Substitutions in an antibody Fv against a RelE/StbE family toxin

The target was a type II toxin-antitoxin system mRNA interferase toxin of the RelE/StbE family, from Candidatus Uhrbacteria.

Target sequence: MYVIVPSKRFRRQVKQLRKADSKLLDQLNGAIETLRLGKTLPRQNNDHSLMGSMRKFRECHIAPDWLLIYRKDEKVLLLELTATGTHTKLFD

Starting Fv, with heavy and light chains each numbered sequentially: VH: EVQLQESGAELMKPGASVKISCKATGYTFSASRVEWIKQRPGHSLEWIGEINPVLEFEYYNEKVKGKVTFTADASSNTAYMQLSSLTSEDSAVYYCARIPFAEDYWGQGTTLTVSS VL: DIELTQSPATLSVTPGDSVSLSCRASQSVGDSLHWYQQKSHESPRLLIKYATILQSGIPSRFSGSGSGTDFTLSINSVETEDFGVYFCQQSKGVPFTFGGGTKLDIK

Modelled complex:
């Protein structure tokens, strides 16, 4: 069991997602619950490490162009929720 | 087994404030939202808004801005809804719920009666 | 806000009849339309989520269909325990909204 630690950016983005697409928000919550329990995401989520200076972070696909950026600290069991959004919104 | 238990019925005077509680048992509010719903006698259900205590966001129906405040206490697994400046239009049954996912994830309802 | 219009407002039937309840949205909600049953002095009970998904513990005589703006709850061979009010609810956009309800009376 991981303790969820959402960033200020993540909280703001979830609030916007709530307004735009409640079904996608439910899919995001499902992925977060899987990660919180220490389970591996299904292959369809394409969970992988980011590159470069961000390689301590992971990304997974909640939908084809909707990402969750997160970090797990296994030593203290923290699940840091960094950001969520389209690839363009997160990396532009 | 998941249950939502609300606080008991309230009889209030106009102008007062009231705080309704919703305690969850059988799960935690970790990644879940708590929805609040109003039902006046003979009327349909009205969504008041929601709180996610862990993700720390709240969303209010514009129709209730300034009337309603949501809070939560993660240590007691309890969500709260405060209504202020009560009028007779606030007399209703108030539900907490997890929708659309929650089969049987509705509180039993809190009856609020505002009388002059 | 997305308005949901339910029809008819009241439906009186004999046990054994099959019925259809209508819910029409003022704009497309995709499949984000859910059906609840509420009996007198009880909390609502989820019957169907996402237009067509029958919930665990709900009798198979209940079914849902539709997408976009037009949705139907069907009850095949109504039983006396089915009386009550039926609400549709959309979760496509905030605020979430409910229909005005259809009261199912058993003759």
């Amino acid at each position: 069991m991981y303790v969820i630690v959402p960033s200020k950016r993540f909280r703001r983005q979830v609030k916007q997602l709530r307004k735009a697409d409640s079904k996608l928000l439910d899919q995001l919550n499902g992925a977060i619950e899987t990660l919180r329990l220490g389970k591996t995401l299904p292959r369809q989520n394409n969970d992988h490490s980011l590159m470069g200076s961000m390689r301590k972070f992971r990304e997974c696909h909640i939908a084809p162009d909707w990402l969750l950026i997160y970090r797990k600290d296994e030593k203290v069991l923290l699940l840091e929720l960094t950001a969520t959004g389209t690839h363009t919104k997160l990396f532009d | 087994e998941v249950q939502l238990q609300e606080s008991g019925a309230e009889l209030m005077k106009p102008g007062a404030s009231v705080k309704i509680s919703c305690k969850a048992t059988g799960y935690t509010f970790s990644a879940s939202r708590v929805e609040w719903i109003k039902q006046r006698p003979g009327h349909s259900l009205e969504w008041i808004g929601e709180i996610n205590p862990v993700l720390e966001f709240e969303y209010y129906n514009e129709k209730v801005k300034g009337k309603v405040t949501f809070t939560a206490d993660a240590s007691s697994n309890t969500a709260y809804m405060q209504l202020s400046s009560l009028t007779s239009e606030d007399s209703a049954v108030y539900y907490c719920a997890r929708i659309p996912f929650a089969e049987d994830y509705w509180g039993q309802g809190t009856t609020l009666t505002v009388s002059s | 806000d997305i308005e949901l219009t339910q029809s008819p407002a009241t439906l009186s039937v004999t046990p054994g009849d099959s019925v259809s309840l209508s819910c029409r949205a003022s704009q497309s909600v995709g499949d984000s339309l859910h059906w609840y049953q509420q009996k007198s002095h009880e909390s609502p009970r989820l019957l169907i989520k996402y237009a067509t998904i029958l919930q665990s513990g709900i009798p198979s005589r209940f079914s849902g269909s539709g997408s976009g703006t037009d949705f139907t709850l069907s009850i095949n061979s109504v039983e006396t325990e089915d009386f009550g009010v039926y609400f549709c609810q959309q979760s496509k956009g905030v605020p979430f909204t409910f229909g005005g309800g259809t009261k199912l009376d058993i003759k």

All structures and changes in binding described here were computed, not measured.

Isoleucine in place of heavy Arg33, together with tryptophan in place of heavy Glu50, seemed unfavorable to predicted binding in the starting design. Arg33 had formed a salt bridge with target Asp26 while lying near the like-charged target Arg18, and Glu50 had paired with that arginine. Neither replacement could form a salt bridge, and the mutant could not be placed reliably on the target. Both substitutions were dropped.

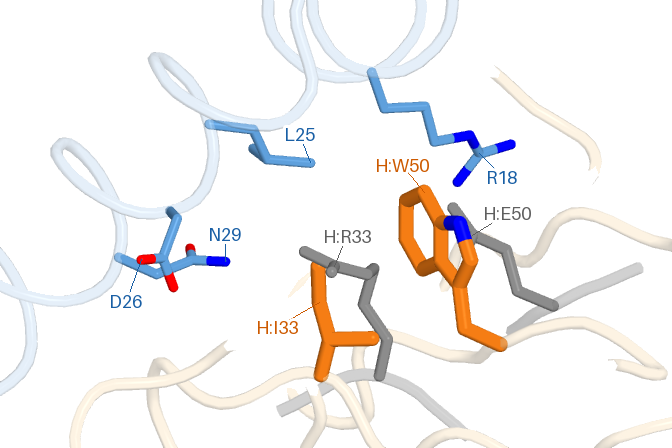
Isoleucine at heavy 33 and tryptophan at heavy 50 near target Arg18, Leu25, Asp26 and Asn29, with old side chains gray, new ones orange and target residues blue. Dashes in these pictures mark polar contacts in a single prediction; the text counts only contacts that most of the models share.

The mutant with tyrosine in place of heavy Phe57 showed essentially no change in predicted affinity. Either ring rested on target Val14, so the added hydroxyl apparently mattered little, although heavy Glu56 gained contact with target Pro6. The starting design remained the current lead.

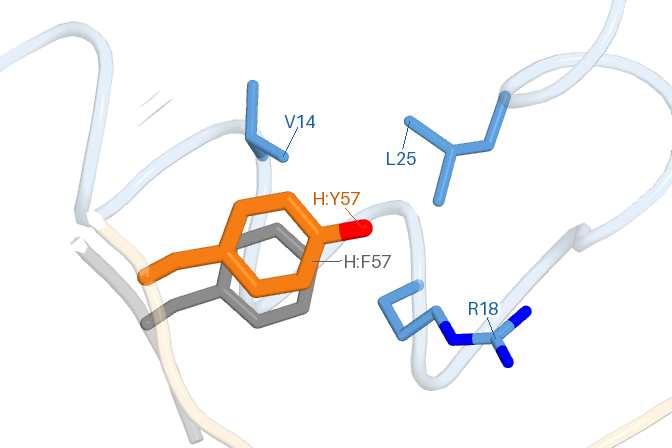
Tyrosine in place of heavy Phe57, with target Val14, Arg18 and Leu25.

Once tryptophan was put in place of heavy Tyr59, the modelled interaction stayed about as it was. The larger ring lay against target Lys19 just as tyrosine had, suggesting that either aromatic could cover the lysine's hydrocarbon stem. Tyr59 was retained.

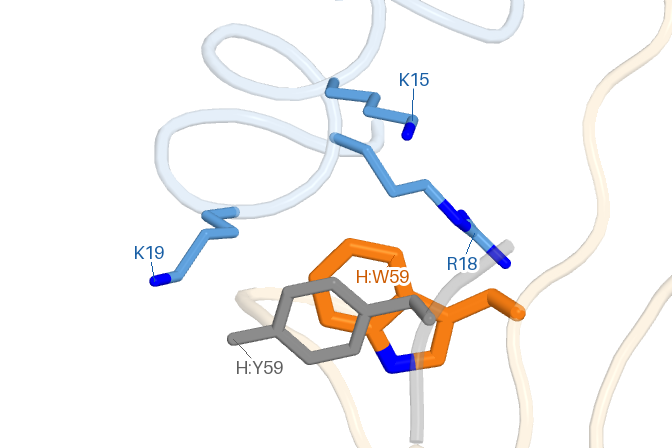
Tryptophan in place of heavy Tyr59, with target Lys15, Arg18 and Lys19.

Serine in place of heavy Glu50 left the binder's predicted hold looser. Serine was too short and lacked the charge to reproduce the glutamate's contact and salt bridge with target Arg18, and no dependable binding arrangement emerged. This single substitution pointed to a need for the acid, which stayed.

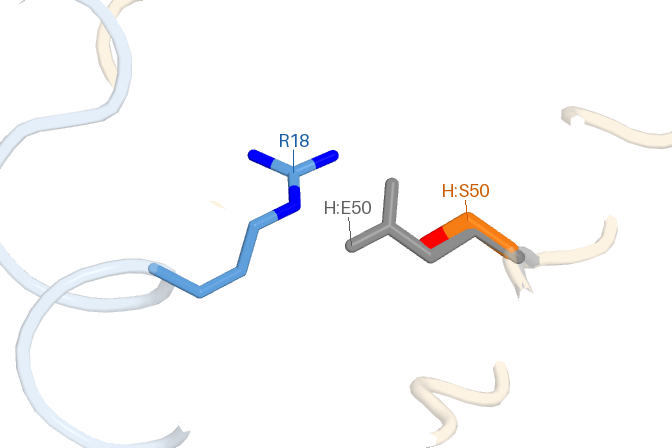
Serine in place of heavy Glu50 beside target Arg18, with the mutant overlaid on the earlier design's pose.

Predicted binding was weaker with lysine in place of heavy Arg33 and glutamine in place of heavy Leu55. Lysine kept the positive charge that had paired with target Asp26. Glutamine put a polar group where leucine had grazed a largely hydrophobic target patch that included Ile4, Pro6, Phe10, Val14 and Leu81. The mutant's position was uncertain and the effects could not be separated, so the pair was discarded without a clear cause.

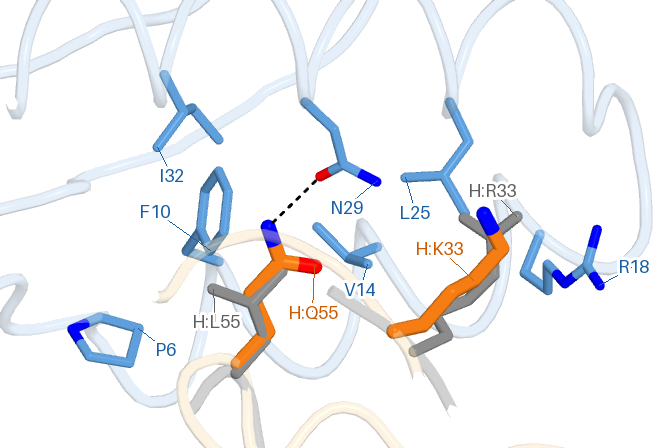
Lysine at heavy 33 and glutamine at heavy 55, with target Pro6, Phe10, Val14, Arg18, Leu25, Asn29 and Ile32.

Tyrosine in place of heavy Leu55 appeared favorable to predicted binding. Where leucine had only skimmed the surface, tyrosine settled against target Phe10 and Val14 and hydrogen-bonded to target Asn29. A ring with a polar tip evidently suited this hydrophobic patch with its polar edge. Heavy Arg33 lost its salt bridge to target Asp26, and light Val94 its contact with target Arg18, but the mutant became the current lead.

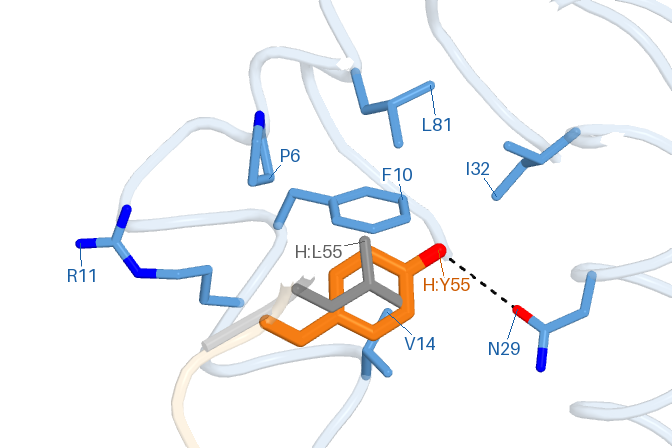
Tyrosine in place of heavy Leu55, with target Pro6, Phe10, Arg11, Val14, Asn29, Ile32 and Leu81.

The mutant with asparagine in place of heavy Arg33 and tyrosine in place of heavy Phe57 showed a large gain in predicted affinity. Arg33, by then without its acidic partner, had still sat close to target Arg18. The neutral asparagine only brushed Arg18, which gained a salt bridge to heavy Glu35. Tyr57 covered target Val14, Lys15 and Arg18 as phenylalanine had. Because Tyr57 alone had changed little earlier, relief of charge repulsion was the likelier explanation, though Asn33 was never tested alone. Both substitutions entered the current lead.

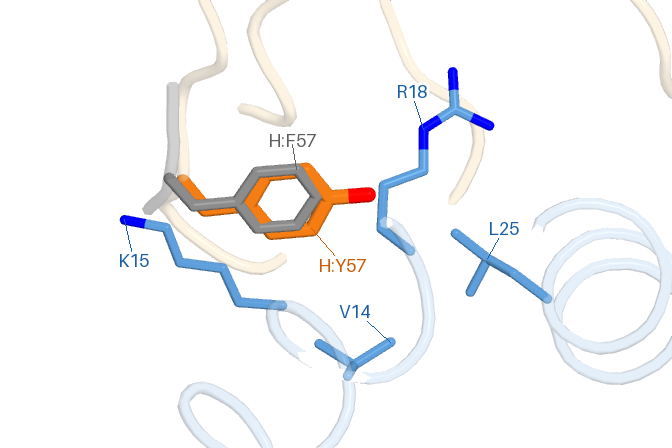
Tyrosine in place of heavy Phe57, with target Val14, Lys15, Arg18 and Leu25.

Once arginine was put in place of heavy Tyr55, the predicted interaction was severely undermined. The ring that had met target Phe10 and Val14 and bonded to Asn29 was gone, and the model no longer settled on a trustworthy complex. A flexible, charged side chain was probably a poor match for that hydrophobic surface. Tyr55 stayed.

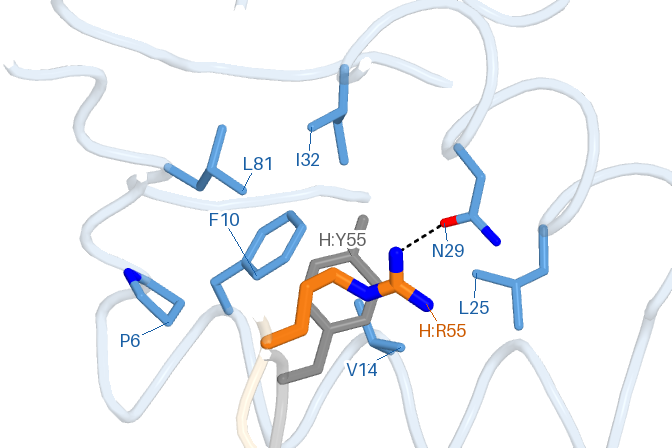
Arginine in place of heavy Tyr55, with target Pro6, Phe10, Val14, Leu25, Asn29, Ile32 and Leu81.

Tryptophan in place of heavy Tyr55 left the modelled hold looser than in the current lead. It kept tyrosine's contacts, including the hydrogen bond to target Asn29, and also reached target Ile4, Pro6, Ile32 and Leu81. Heavy Phe29 gained contact with target Ile4 and Arg36, while heavy Val54 lost Ile4. These broader contacts did not explain the decline, though the bulkier ring may have displaced its neighbors. It was not adopted.

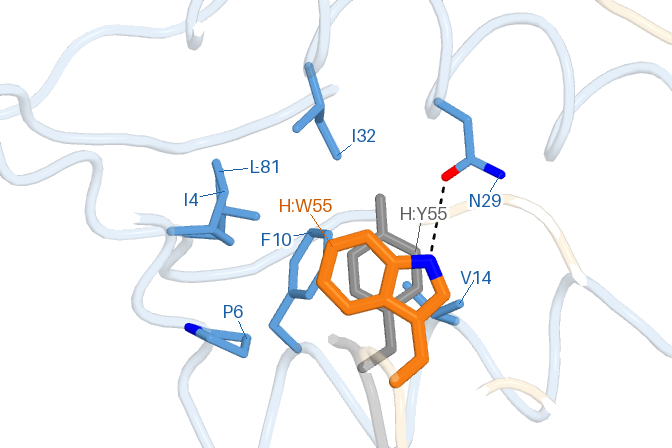
Tryptophan in place of heavy Tyr55, with target Ile4, Pro6, Phe10, Val14, Asn29, Ile32 and Leu81.

Predicted binding was stronger with proline in place of heavy Phe101. In the current lead, this CDR-H3 phenylalanine had leaned on target Asn29, whereas proline sat against target Ser22 and Asp26. Heavy Phe29 picked up target Ile4 and Arg36, and heavy Glu58 formed a backbone hydrogen bond with target Lys15. The compact, rigid residue may have let the Fv seat better against the helical surface. Pro101 was carried forward.

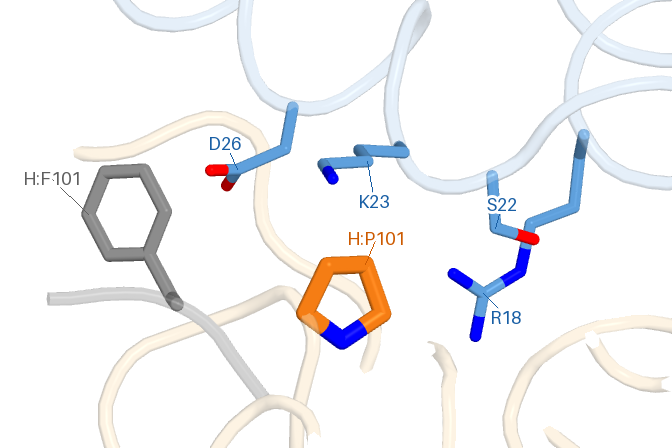
Proline in place of heavy Phe101, with target Arg18, Ser22, Lys23 and Asp26 and the old binder overlaid on the new pose.

Alanine in place of heavy Val54, along with valine in place of light Asp31, seemed highly unfavorable to predicted binding. The first shortened a side chain that had touched target Ile4, and the second removed the acid paired with target Lys23. The mutant had no reliable placement, and either loss could have been responsible. Neither substitution was kept.

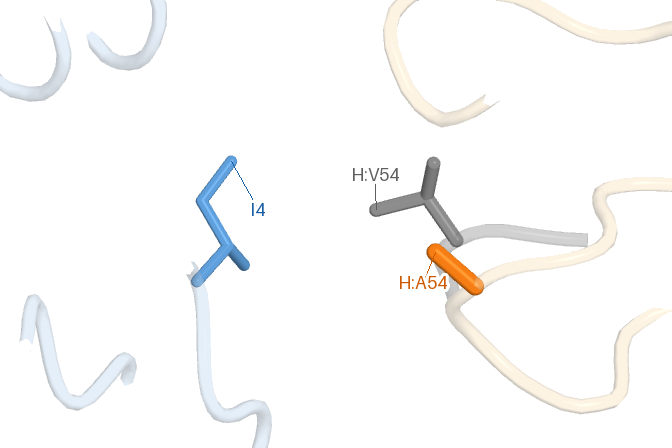
Alanine in place of heavy Val54 near target Ile4, with the mutant overlaid on the earlier design's pose.

The mutant with aspartate in place of heavy Tyr59 showed a loss in predicted affinity. Tyrosine had spanned target Lys15, Arg18 and Lys19 and hydrogen-bonded to the Lys15 backbone. Aspartate only touched Lys15 and formed no salt bridge. Heavy Glu50 and light Val94 closed on Arg18, but heavy Phe29 lost target Ile4 and Arg36, and heavy Glu56 lost its packing against target Arg11. As tryptophan had been tolerated, a broad ring seemed more useful here than an opposite charge. Tyr59 remained.

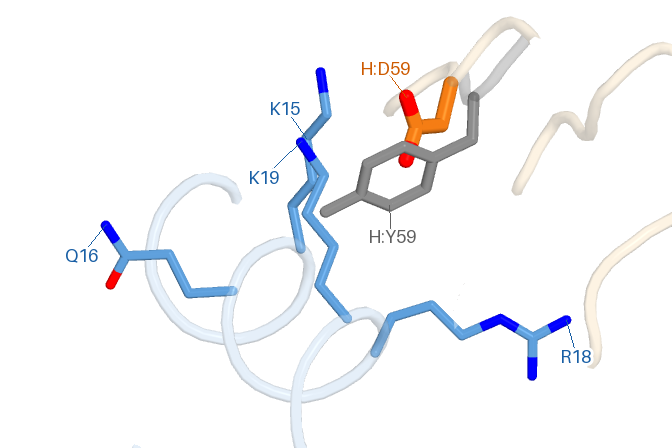
Aspartate in place of heavy Tyr59, with target Lys15, Gln16, Arg18 and Lys19.

Once phenylalanine was put in place of heavy Glu35 and serine in place of heavy Ala102, the predicted interaction was weakened. The salt bridge to target Arg18 gave way to a glancing contact, while serine, like alanine, scarcely reached target Asp26. The packing of heavy Phe29 and Glu56 again fell away. The missing salt bridge was a plausible cause, though not an isolated one, and the current lead stood.

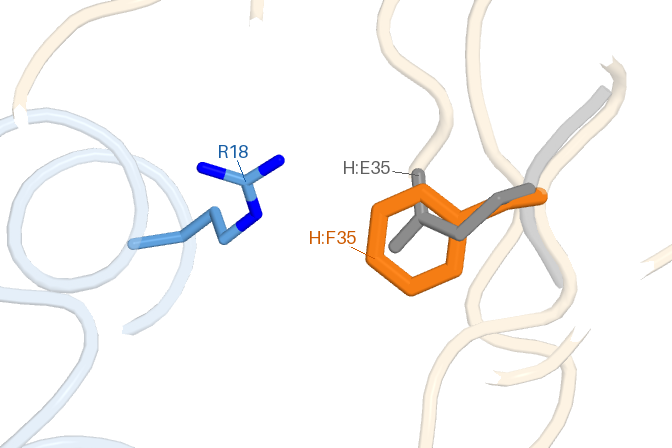
Phenylalanine in place of heavy Glu35, with target Arg18.

Phenylalanine in place of heavy Val54 left the predicted hold about as it was. The ring extended valine's contact with target Ile4 to Pro6 on the target's strand. However, heavy Tyr55 lost its packing against target Asn29, heavy Tyr57 lost target Val14, and heavy Glu58 lost its bond to target Lys15. Gains and losses apparently cancelled, and Val54 was retained.

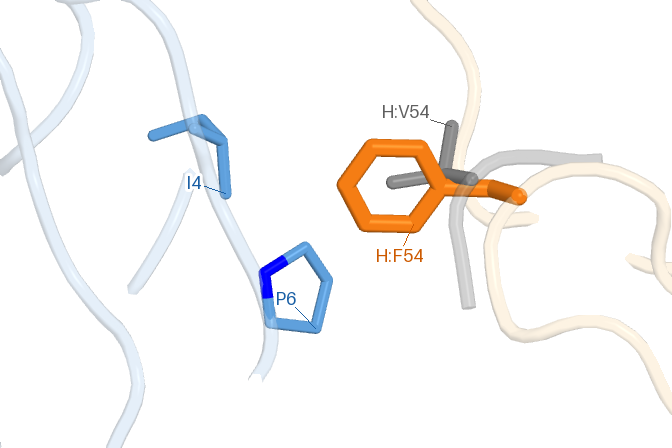
Phenylalanine in place of heavy Val54, with target Ile4 and Pro6.

Predicted binding was much weaker with arginine in place of light Phe96. Phenylalanine had lain against target Arg18. The new arginine hydrogen-bonded to target Ser22 but brought a positive charge beside Arg18, and heavy Phe29 and Glu56 lost their packing. Repulsion and the missing ring probably outweighed the new bond, and the mutant was set aside.

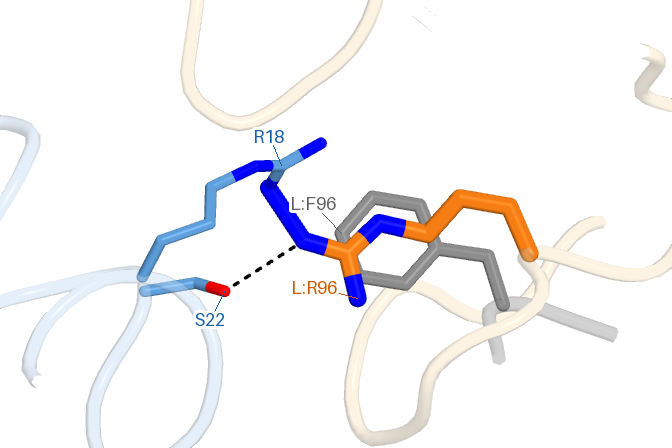
Arginine in place of light Phe96, with target Arg18 and Ser22.

Leucine in place of heavy Ala31 appeared favorable to predicted binding. Alanine had hardly reached target Asn29, whereas leucine nestled against both Asn29 and Ile32, probably filling unused space along that helix. This mutant became the current lead.

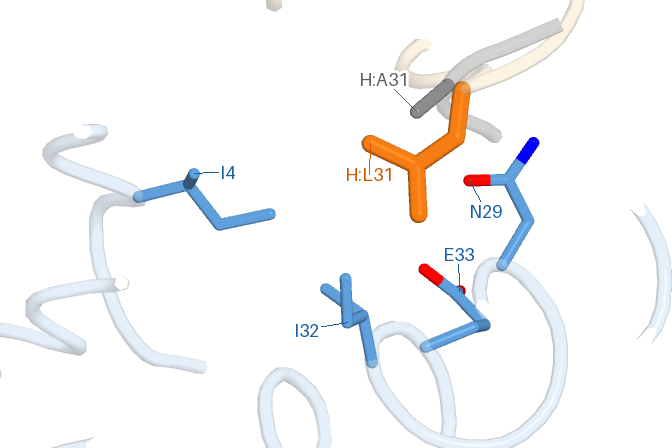
Leucine in place of heavy Ala31, with target Ile4, Asn29, Ile32 and Glu33.

That mutant was the best design overall, carrying Leu31, Asn33, Tyr55, Tyr57 and Pro101 in the heavy chain and an unchanged light chain. It was predicted to bind far better than the starting Fv, and its interface was modelled with confidence.

Final Fv: VH: EVQLQESGAELMKPGASVKISCKATGYTFSLSNVEWIKQRPGHSLEWIGEINPVYEYEYYNEKVKGKVTFTADASSNTAYMQLSSLTSEDSAVYYCARIPPAEDYWGQGTTLTVSS VL: DIELTQSPATLSVTPGDSVSLSCRASQSVGDSLHWYQQKSHESPRLLIKYATILQSGIPSRFSGSGSGTDFTLSINSVETEDFGVYFCQQSKGVPFTFGGGTKLDIK

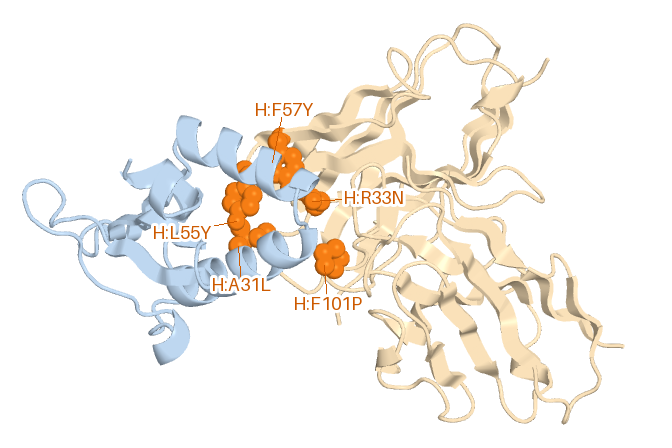
The final complex, with the target pale blue, the binder pale orange and side chains that differ from the start shown as orange spheres.

The predictions favored surrounding target Arg18 with acids at heavy 35 and 50, a ring at light 96 and, probably, a small neutral residue at heavy 33. On the hydrophobic patch at target Phe10, Val14 and Ile32, they preferred tyrosine at heavy 55, bonded to target Asn29, with leucine at heavy 31 alongside and heavy Phe29 and Val54 covering target Ile4. Aromatics suited heavy 57 and 59, over the stretch from target Val14 to Lys19, and proline suited heavy 101, against target Ser22 and Asp26. Heavy Glu56 and light Asp31 supplied salt bridges to target Arg11 and Lys23, though neither was tested alone. The predictions argued against positive charge beside Arg18, removal of its acidic partners, a short acid at heavy 59, and arginine or tryptophan at heavy 55. Extra bulk at heavy 54 or 59 brought no computed benefit.